Client: My target is part of Cullin-3, a scaffold protein of ubiquitin ligases. The site combines helical surfaces, an adjoining loop and the end of the chain.

The target sequence is: MSVLEEGLVIMMLGERVRKARQKVAAKQGESDPERKETRQKVDDDRKHEIEAAIVRIMKSRKKMQHNVLVAEVTQQLKARFLPSPVVIKKRIEGLIEREYLARTPEDRKVYTYVA

The starting nanobody is: QVQLQESGGGLVQAGGSLRLSCAASERISRDYAMGWFRQGPGKEREFAAAILPIADKTYYADSVKGRFTISRDNDKNTVYLQMNSLKPDDTAVYYCAAGSNLKPREVGKLDKYDYWGQGTQVTVSS

Co-folded model of the target and the binder:
């Protein structure tokens, strides 16, 4: 069995386990509020860490271009988790709405720290 | 429901220091700004300091800047106000407050805080 065929078998087994887990949950009636709550807590923790990193970086730098800010946030967080650029952008936009950051008048892809 | 209880007030000579504590009955939310306000005799309640939930960004009234330091310990659900170089004009009842989703420009606005403690008296003698 080649490495490619072995990898395909492992992937197919993973799908079967996932499908069986869904079927058991439906038949057992287990809505797992404890698993849902744990996943929500992890997602909230990660959102908070991204926002805190953005504000720390911007407090230090004062003014930054979008792509440079994304790279610095990613560099600071990569040991804990890898944030997606789409999620970082969403957090930046929320921070602008909440007036932690502002866009420059001359270039909307440049941000400033609101003191 | 968040309940806030201040402690650490008292009588101190001018030039002295005090540390106020504000204990929350529930876990302080990552979305809560925490503030200290003060009310001197016959005066309106005024802003002293705030700490925002994102990156612990801090703000101070000009009258206390450089002398007061706000901080929080999320493990203890407690916010602190370290007050150094105290002056008689700092004599007031100090109130802890919590508000959700405050913008930085709103930290001094009393109506943006949803929960208030009962206050602790600080008296600074000359």
């Amino acid at each position: 069995m080649s490495v490619l065929e072995e990898g395909l078998v492992i992937m197919m087994l993973g799908e079967r386990v996932r499908k069986a887990r869904q079927k058991v949950a439906a038949k057992q009636g287990e809505s797992d509020p404890e698993r849902k709550e744990t996943r929500q807590k992890v997602d909230d923790d990660r959102k908070h860490e991204i926002e805190a990193a953005i504000v720390r970086i911007m407090k230090s730098r004062k003014k930054m271009q979008h792509n440079v800010l994304v790279a610095e946030v990613t560099q600071q967080l990569k040991a804990r988790f890898l944030p997606s650029p789409v999620v970082i952008k969403k957090r930046i936009e929320g921070l602008i709405e909440r007036e932690y950051l502002a866009r420059t008048p001359e270039d909307r892809k440049v941000y400033t720290y609101v003191a | 429901q968040v309940q806030l209880q201040e402690s650490g007030g008292g009588l101190v000579q001018a030039g002295g220091s005090l540390r106020l504590s504000c204990a929350a009955s529930e876990r302080i939310s990552r979305d809560y700004a925490m503030g200290w306000f003060r009310q001197g005799p016959g005066k309106e309640r005024e802003f002293a300091a705030a700490i925002l939930p994102i990156a612990d960004k801090t703000y101070y009234a000009d009258s206390v800047k450089g002398r007061f330091t706000i901080s929080r310990d999320n493990d203890k659900n407690t916010v602190y106000l370290q007050m150094n170089s105290l002056k008689p004009d700092d004599t007031a009842v100090y109130y802890c407050a919590a508000g959700s989703n405050l913008k930085p420009r709103e930290v001094g606005k009393l109506d943006k805080y949803d929960y208030w403690g009962q206050g602790t008296q600080v008296t600074v003698s000359s």

Consultant: Every structure and binding effect we discuss is computed rather than measured. Numbering runs sequentially along each chain, without an antibody scheme. Each step mutates the parent, meaning the best binder so far.

Client: The first step is Pro53 to Gly, Lys57 to Arg and Lys103 to Asp. Pro53 grazes target His48 and Tyr100, Lys57 contacts target Tyr100, Tyr113 and Val114, and Lys103 forms a salt bridge with target Glu99. Which word fits the predicted binding, stronger or weaker?

Consultant: Much weaker, so the parent stays. No reliable pose emerges. Aspartate may repel target Glu99, and glycine may loosen CDR2, but the effects can't be separated.

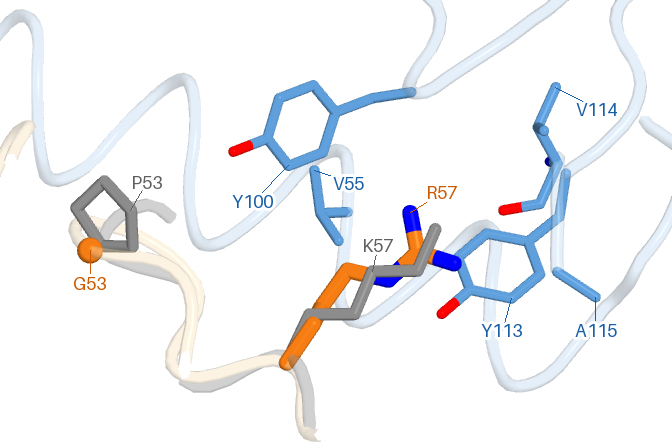
Lys57 to Arg and Pro53 to Gly on the parent's pose, with old side chains gray, new ones orange, and target residues including Tyr100 and Tyr113 blue. Each close-up shows one of several predicted models, with close polar atoms joined by dashes; only those that persist from model to model count as bonds in the text.

Client: Next come Leu52 to Lys, Ile54 to His, Pro104 to Gly and Arg105 to Phe. The first three touch target Tyr100, Ile54 also meets target Glu51, Val55 and Leu95, and Arg105 pairs with target Glu99. True or false: predicted binding falls below the parent's.

Consultant: True, far below, with no dependable placement. Losing both nonpolar packing and a salt bridge is a plausible cause.

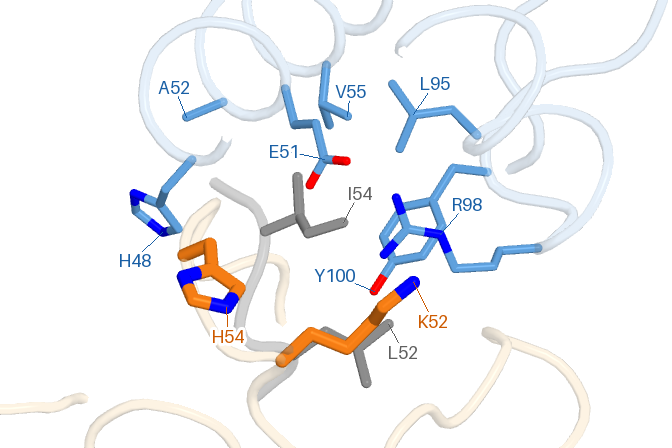
Ile54 to His and Leu52 to Lys on the parent's pose, near target Glu51, Val55 and Tyr100.

Client: Binder Ala55 rests against target Val55. Is Ala55 to Lys harmful or helpful?

Consultant: Very harmful, the prediction suggests. The binder finds no clear position, perhaps because a long, charged side chain doesn't fit this close contact.

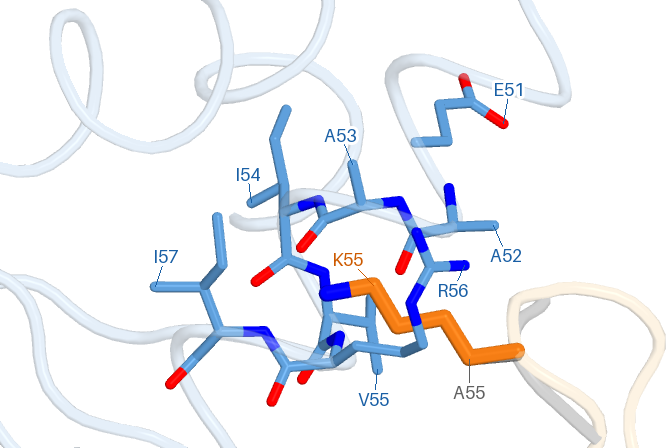
Ala55 to Lys on the parent's pose, beside target Val55 and its neighbors.

Client: Binder Asp114 makes no lasting target contact. Is the Asp114 to Ser variant stronger or weaker than the parent?

Consultant: Neither; it is predicted to be about on par, and isn't kept. Serine makes no lasting contact either, which probably explains it.

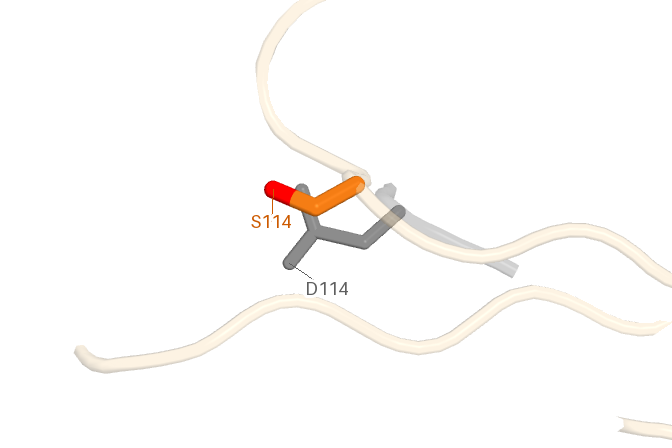
Asp114 to Ser, with no target residue close enough to show.

Client: Suppose we swap Pro53 to Leu, Leu102 to Asp and Arg105 to Phe. The first two brush target Tyr100, and Arg105 pairs with target Glu99. Does the binder hold on any differently?

Consultant: Yes, its modelled hold is far poorer, with no trustworthy pose. Removing a positive charge and adding a negative one may suit target Glu99 badly, though Leu53 could also matter.

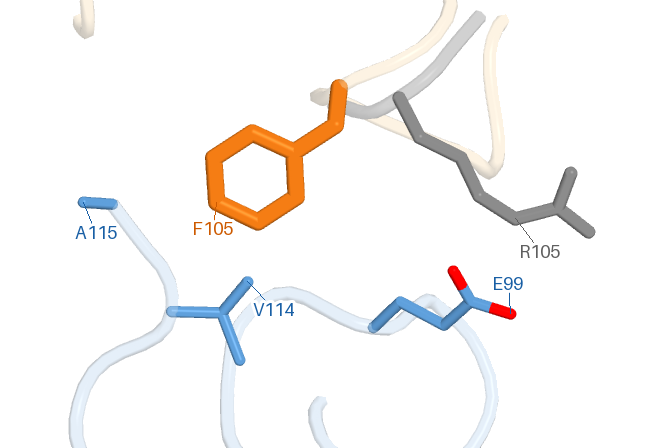
Arg105 to Phe on the parent's pose, near target Glu99, Val114 and Ala115.

Client: What about Ala55 to Asn, where alanine touches target Val55? Pick the word: stronger or weaker?

Consultant: Much stronger in the prediction, and this becomes the parent. Asn55 lies against target Tyr100 and hydrogen-bonds to target Tyr113, so a compact amide seems to suit these tyrosines. The pose shifts too: binder Arg27 gains a salt bridge to target Asp45, the Pro53 backbone bonds to target Tyr100, and Asn101 meets target Arg98. These gains apparently outweigh some packing lost by binder Leu52, Ile54 and Lys57.

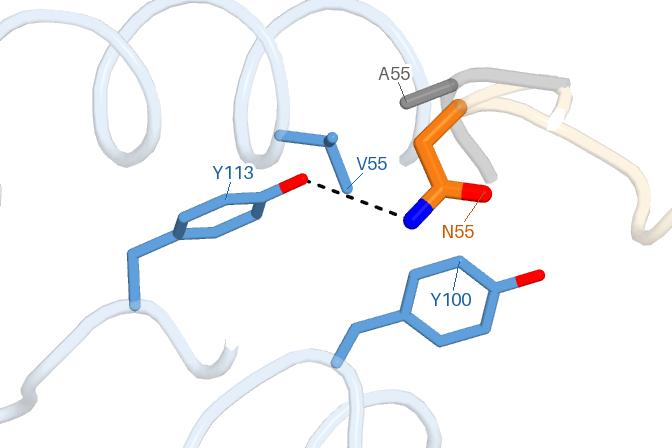
Ala55 to Asn near target Val55, Tyr100 and Tyr113, with the old binder laid onto the new pose.

Client: Now Arg30 to Gln, Leu52 to Ile and Asn101 to Trp. Arg30 pairs with target Asp45 and touches target His48, Leu52 grazes target Tyr100, and Asn101 meets target Arg98. True or false: this binds less well than the parent.

Consultant: True, far less well by prediction, and no convincing complex forms. The lost charge or tryptophan's bulk could be responsible.

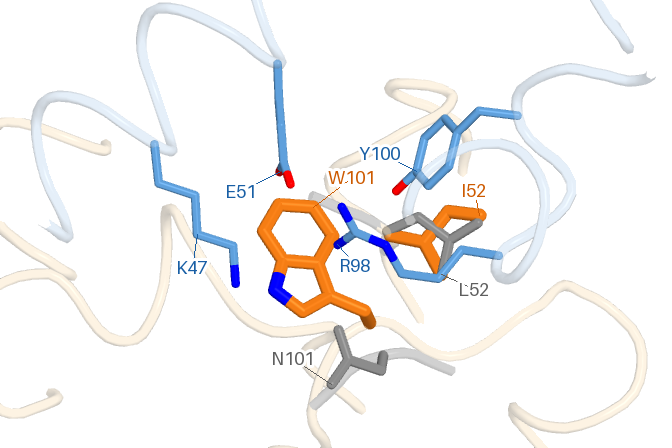
Asn101 to Trp and Leu52 to Ile on the parent's pose, near target Arg98 and Tyr100.

Client: Take Asp31 to Tyr, Asn55 to Thr and Ser100 to Glu. Asp31 brushes target His48, Asn55 bonds to target Tyr113, and Ser100 has no stable contact. Harmful or helpful?

Consultant: Harmful, as modelled. Tyr31 and Glu100 both engage target His48, but binder Arg30 loses that contact and its salt bridge. Thr55 touches both target tyrosines without the hydrogen bond. The new contacts seem not to repay those losses.

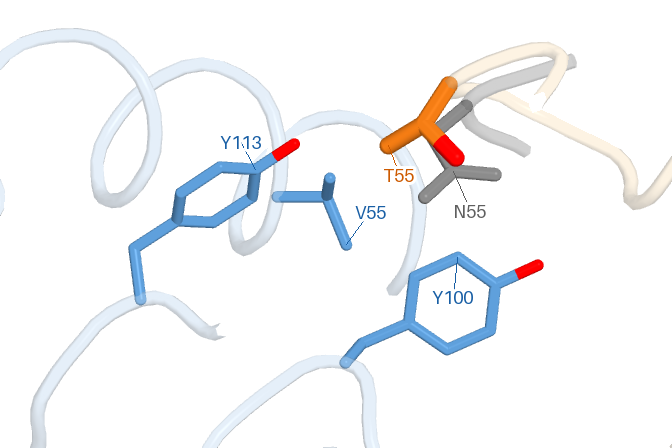
Asn55 to Thr beside target Val55, Tyr100 and Tyr113.

Client: Consider Arg30 to Tyr, Asn101 to Tyr, Leu102 to Lys and Pro104 to Thr. Arg30 pairs with target Asp45, Asn101 and more faintly Leu102 touch target Arg98, and Pro104 rests on target Glu99. Stronger or weaker than the parent?

Consultant: Far weaker, by prediction. In a shifted pose, Tyr30 contacts target His48 and Arg98, and binder Asp31 pairs with target Lys47. However, position 30 loses its salt bridge and Thr104 only skims the target, which may contribute.

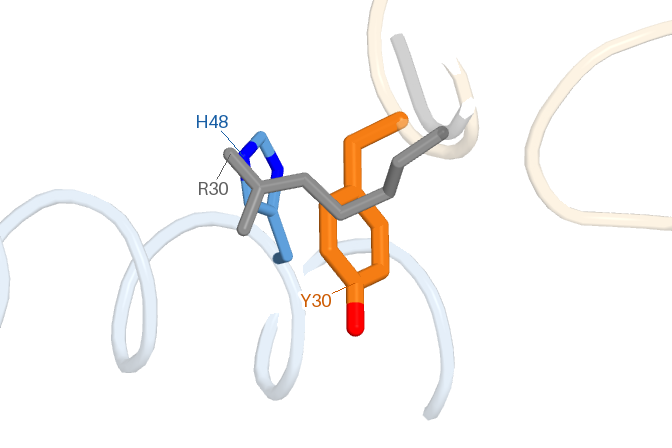
Arg30 to Tyr beside target His48, with the old binder laid onto the new pose.

Client: Say we swap Arg30 to Phe, Leu52 to Phe, Lys103 to Gly and Pro104 to Leu. Arg30 holds target Asp45, Leu52 grazes target Tyr100, and the other two touch target Glu99. Does the grip change?

Consultant: Yes, the predicted grip is much worse, and the pose is uncertain. Removing two positive charges facing acidic target residues is a likely factor.

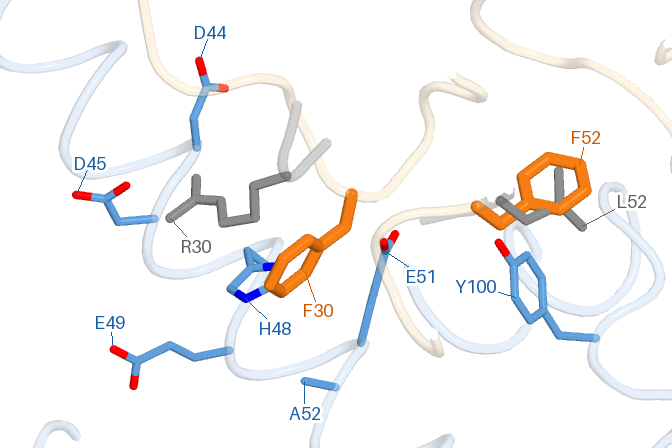
Arg30 to Phe and Leu52 to Phe on the parent's pose, near target Asp45, His48 and Tyr100.

Client: Next are Ser29 to Val, Gly108 to Ser and Leu110 to Pro, all at positions without persistent target contact. Which word applies, stronger or weaker?

Consultant: Stronger, as computed, and all three carry forward. The new residues make no persistent contact either, so contacts don't explain the gain. Stiffer loops are one possibility.

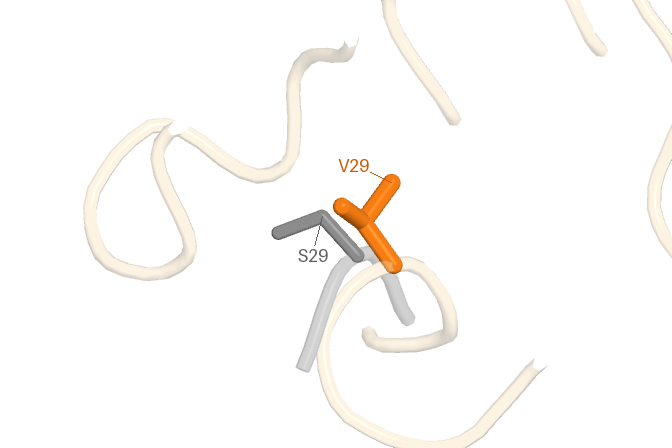
Ser29 to Val, with no target residue close enough to show.

Client: Binder Lys103 now pairs with target Glu97 and lies against target Glu99. True or false: Lys103 to His falls short of the parent.

Consultant: True, predicted binding drops sharply, leaving no credible pose. Histidine is shorter and mostly uncharged, probably a poor match for these glutamates.

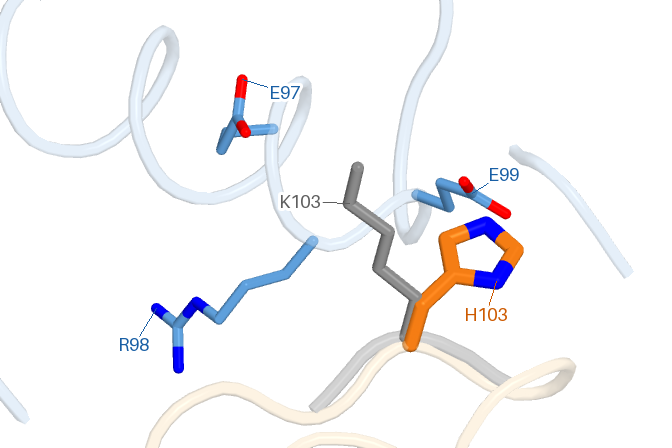
Lys103 to His on the parent's pose, near target Glu97, Arg98 and Glu99.

Client: Try Leu102 to Ile, Pro104 to His, Arg105 to Ser and Lys109 to Arg. Leu102 skims target Arg98, Pro104 and Arg105 engage target Glu99, and Lys109 has no regular partner. Harmful or helpful?

Consultant: Helpful, the prediction suggests, and all four join the parent. His104 hydrogen-bonds to the target's Arg98 backbone and Glu99, and nestles against target Tyr100 and Ala115. Ser105 replaces the salt bridge to target Glu99 with hydrogen bonds. Proline lacks a backbone NH, so replacing it plausibly enables this network, though this step isolates no mutation.

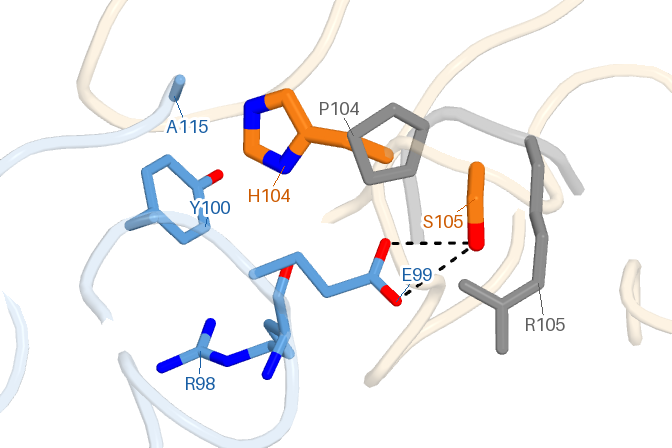
Pro104 to His and Arg105 to Ser beside target Arg98, Glu99, Tyr100 and Ala115.

Client: Now Arg27 to Lys, Ile54 to Arg, Asn55 to Leu and Ser105 to Thr. Arg27 pairs with target Asp45, Ile54 touches target Val55 and Tyr100, Asn55 bonds to target Tyr113, and Ser105 to target Glu99. Is this a stronger or weaker binder?

Consultant: Much weaker in the prediction, with no settled placement. Arginine may fit the largely nonpolar patch poorly, and leucine's side chain cannot hydrogen-bond, but any of the four could contribute.

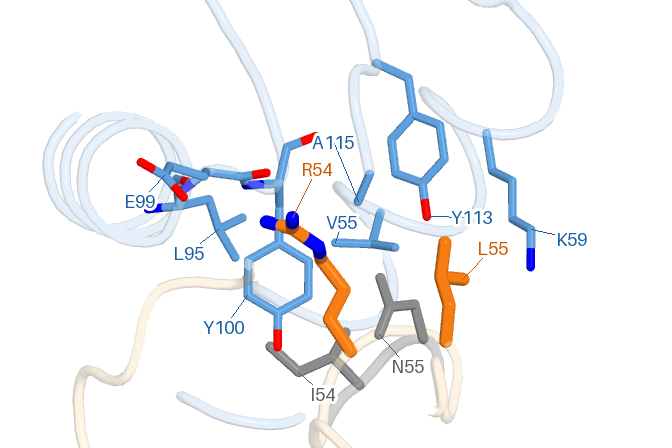
Ile54 to Arg and Asn55 to Leu on the parent's pose, near target Val55, Tyr100 and Tyr113.

Client: Binder Lys103 now just rests on target Glu99. If we swap Lys103 to Val, does the hold differ?

Consultant: Yes, the modelled hold weakens greatly. Valine touches target Arg98 and Glu99, but binder His104 loses its own backbone's hydrogen bonds and its contact with target Tyr100. The branched side chain may distort the loop, and the lost charge may matter too.

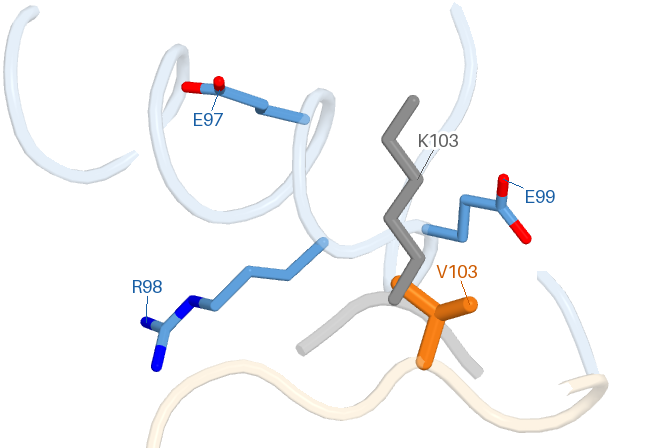
Lys103 to Val beside target Glu97, Arg98 and Glu99.

Client: And His104 to Pro, where histidine engages target Arg98, Glu99, Tyr100 and Ala115? Choose: stronger or weaker?

Consultant: Far weaker, as predicted. Proline keeps only the packing against target Glu99, and binder Ser105 loses its hydrogen bonds as well. This single mutation supports His104 as an anchor in this parent.

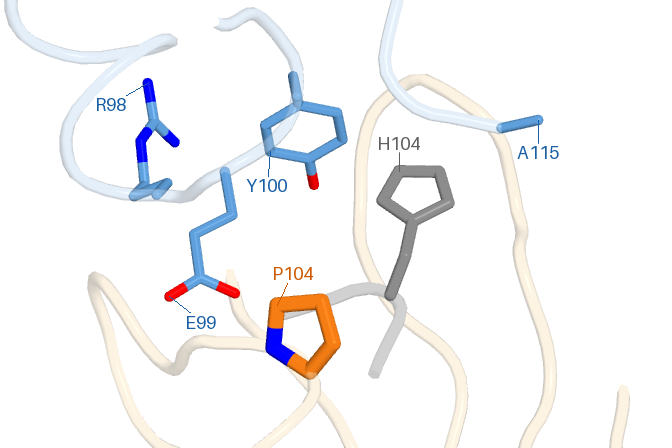
His104 to Pro beside target Arg98, Glu99, Tyr100 and Ala115.

Client: Binder Ile102 only grazes target Arg98. True or false: Ile102 to Gln binds less well than the parent.

Consultant: False; it is expected to bind about as well, and the parent stays. Glutamine is similarly peripheral. Binder Lys103 regains a salt bridge with target Glu97, without evident benefit.

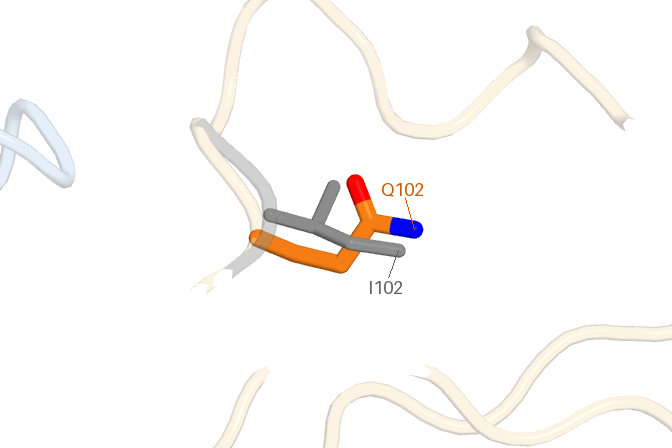
Ile102 to Gln, with no target residue close enough to show.

Client: Which design is best overall?

Consultant: The one combining Asn55 with Val29, Ser108 and Pro110, plus Ile102, His104, Ser105 and Arg109. Its predicted binding is far better than the start's, and its interface is modelled with confidence.

Its sequence is: QVQLQESGGGLVQAGGSLRLSCAASERIVRDYAMGWFRQGPGKEREFAAAILPINDKTYYADSVKGRFTISRDNDKNTVYLQMNSLKPDDTAVYYCAAGSNIKHSEVSRPDKYDYWGQGTQVTVSS

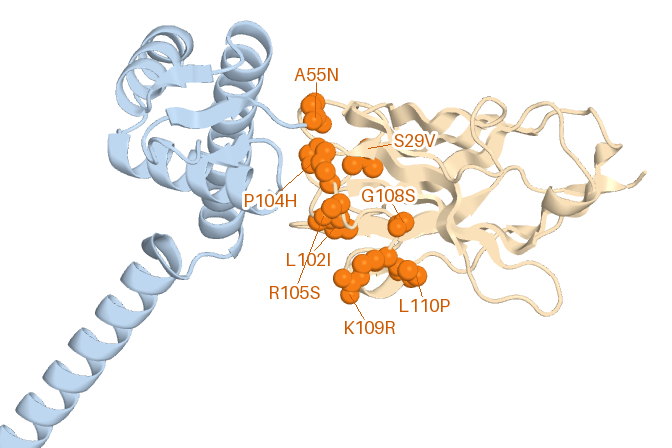
The whole final complex, with the target pale blue, the binder pale orange and side chains that differ from the start as orange spheres.

Client: So what does this target want from a binder?

Consultant: The predictions favor contacts from all three loops. In CDR1, arginines at 27 and 30 pair with target Asp45. In CDR2, the Pro53 backbone bonds to target Tyr100, nonpolar Ile54 covers target Val55 and Tyr100, and a compact amide at 55 reaches target Tyr113. In CDR3, Lys103, His104 and Ser105 follow the target's surface around Glu99, relying substantially on backbone hydrogen bonds. Binder positions 102 and 114 each tolerate the single mutation tried.

The predictions disfavor lysine at binder position 55, histidine or valine at 103, and proline at 104 alongside Ser105. Replacing the binder's Arg30 or Ile54 also looks risky, though that evidence comes only from combined mutations.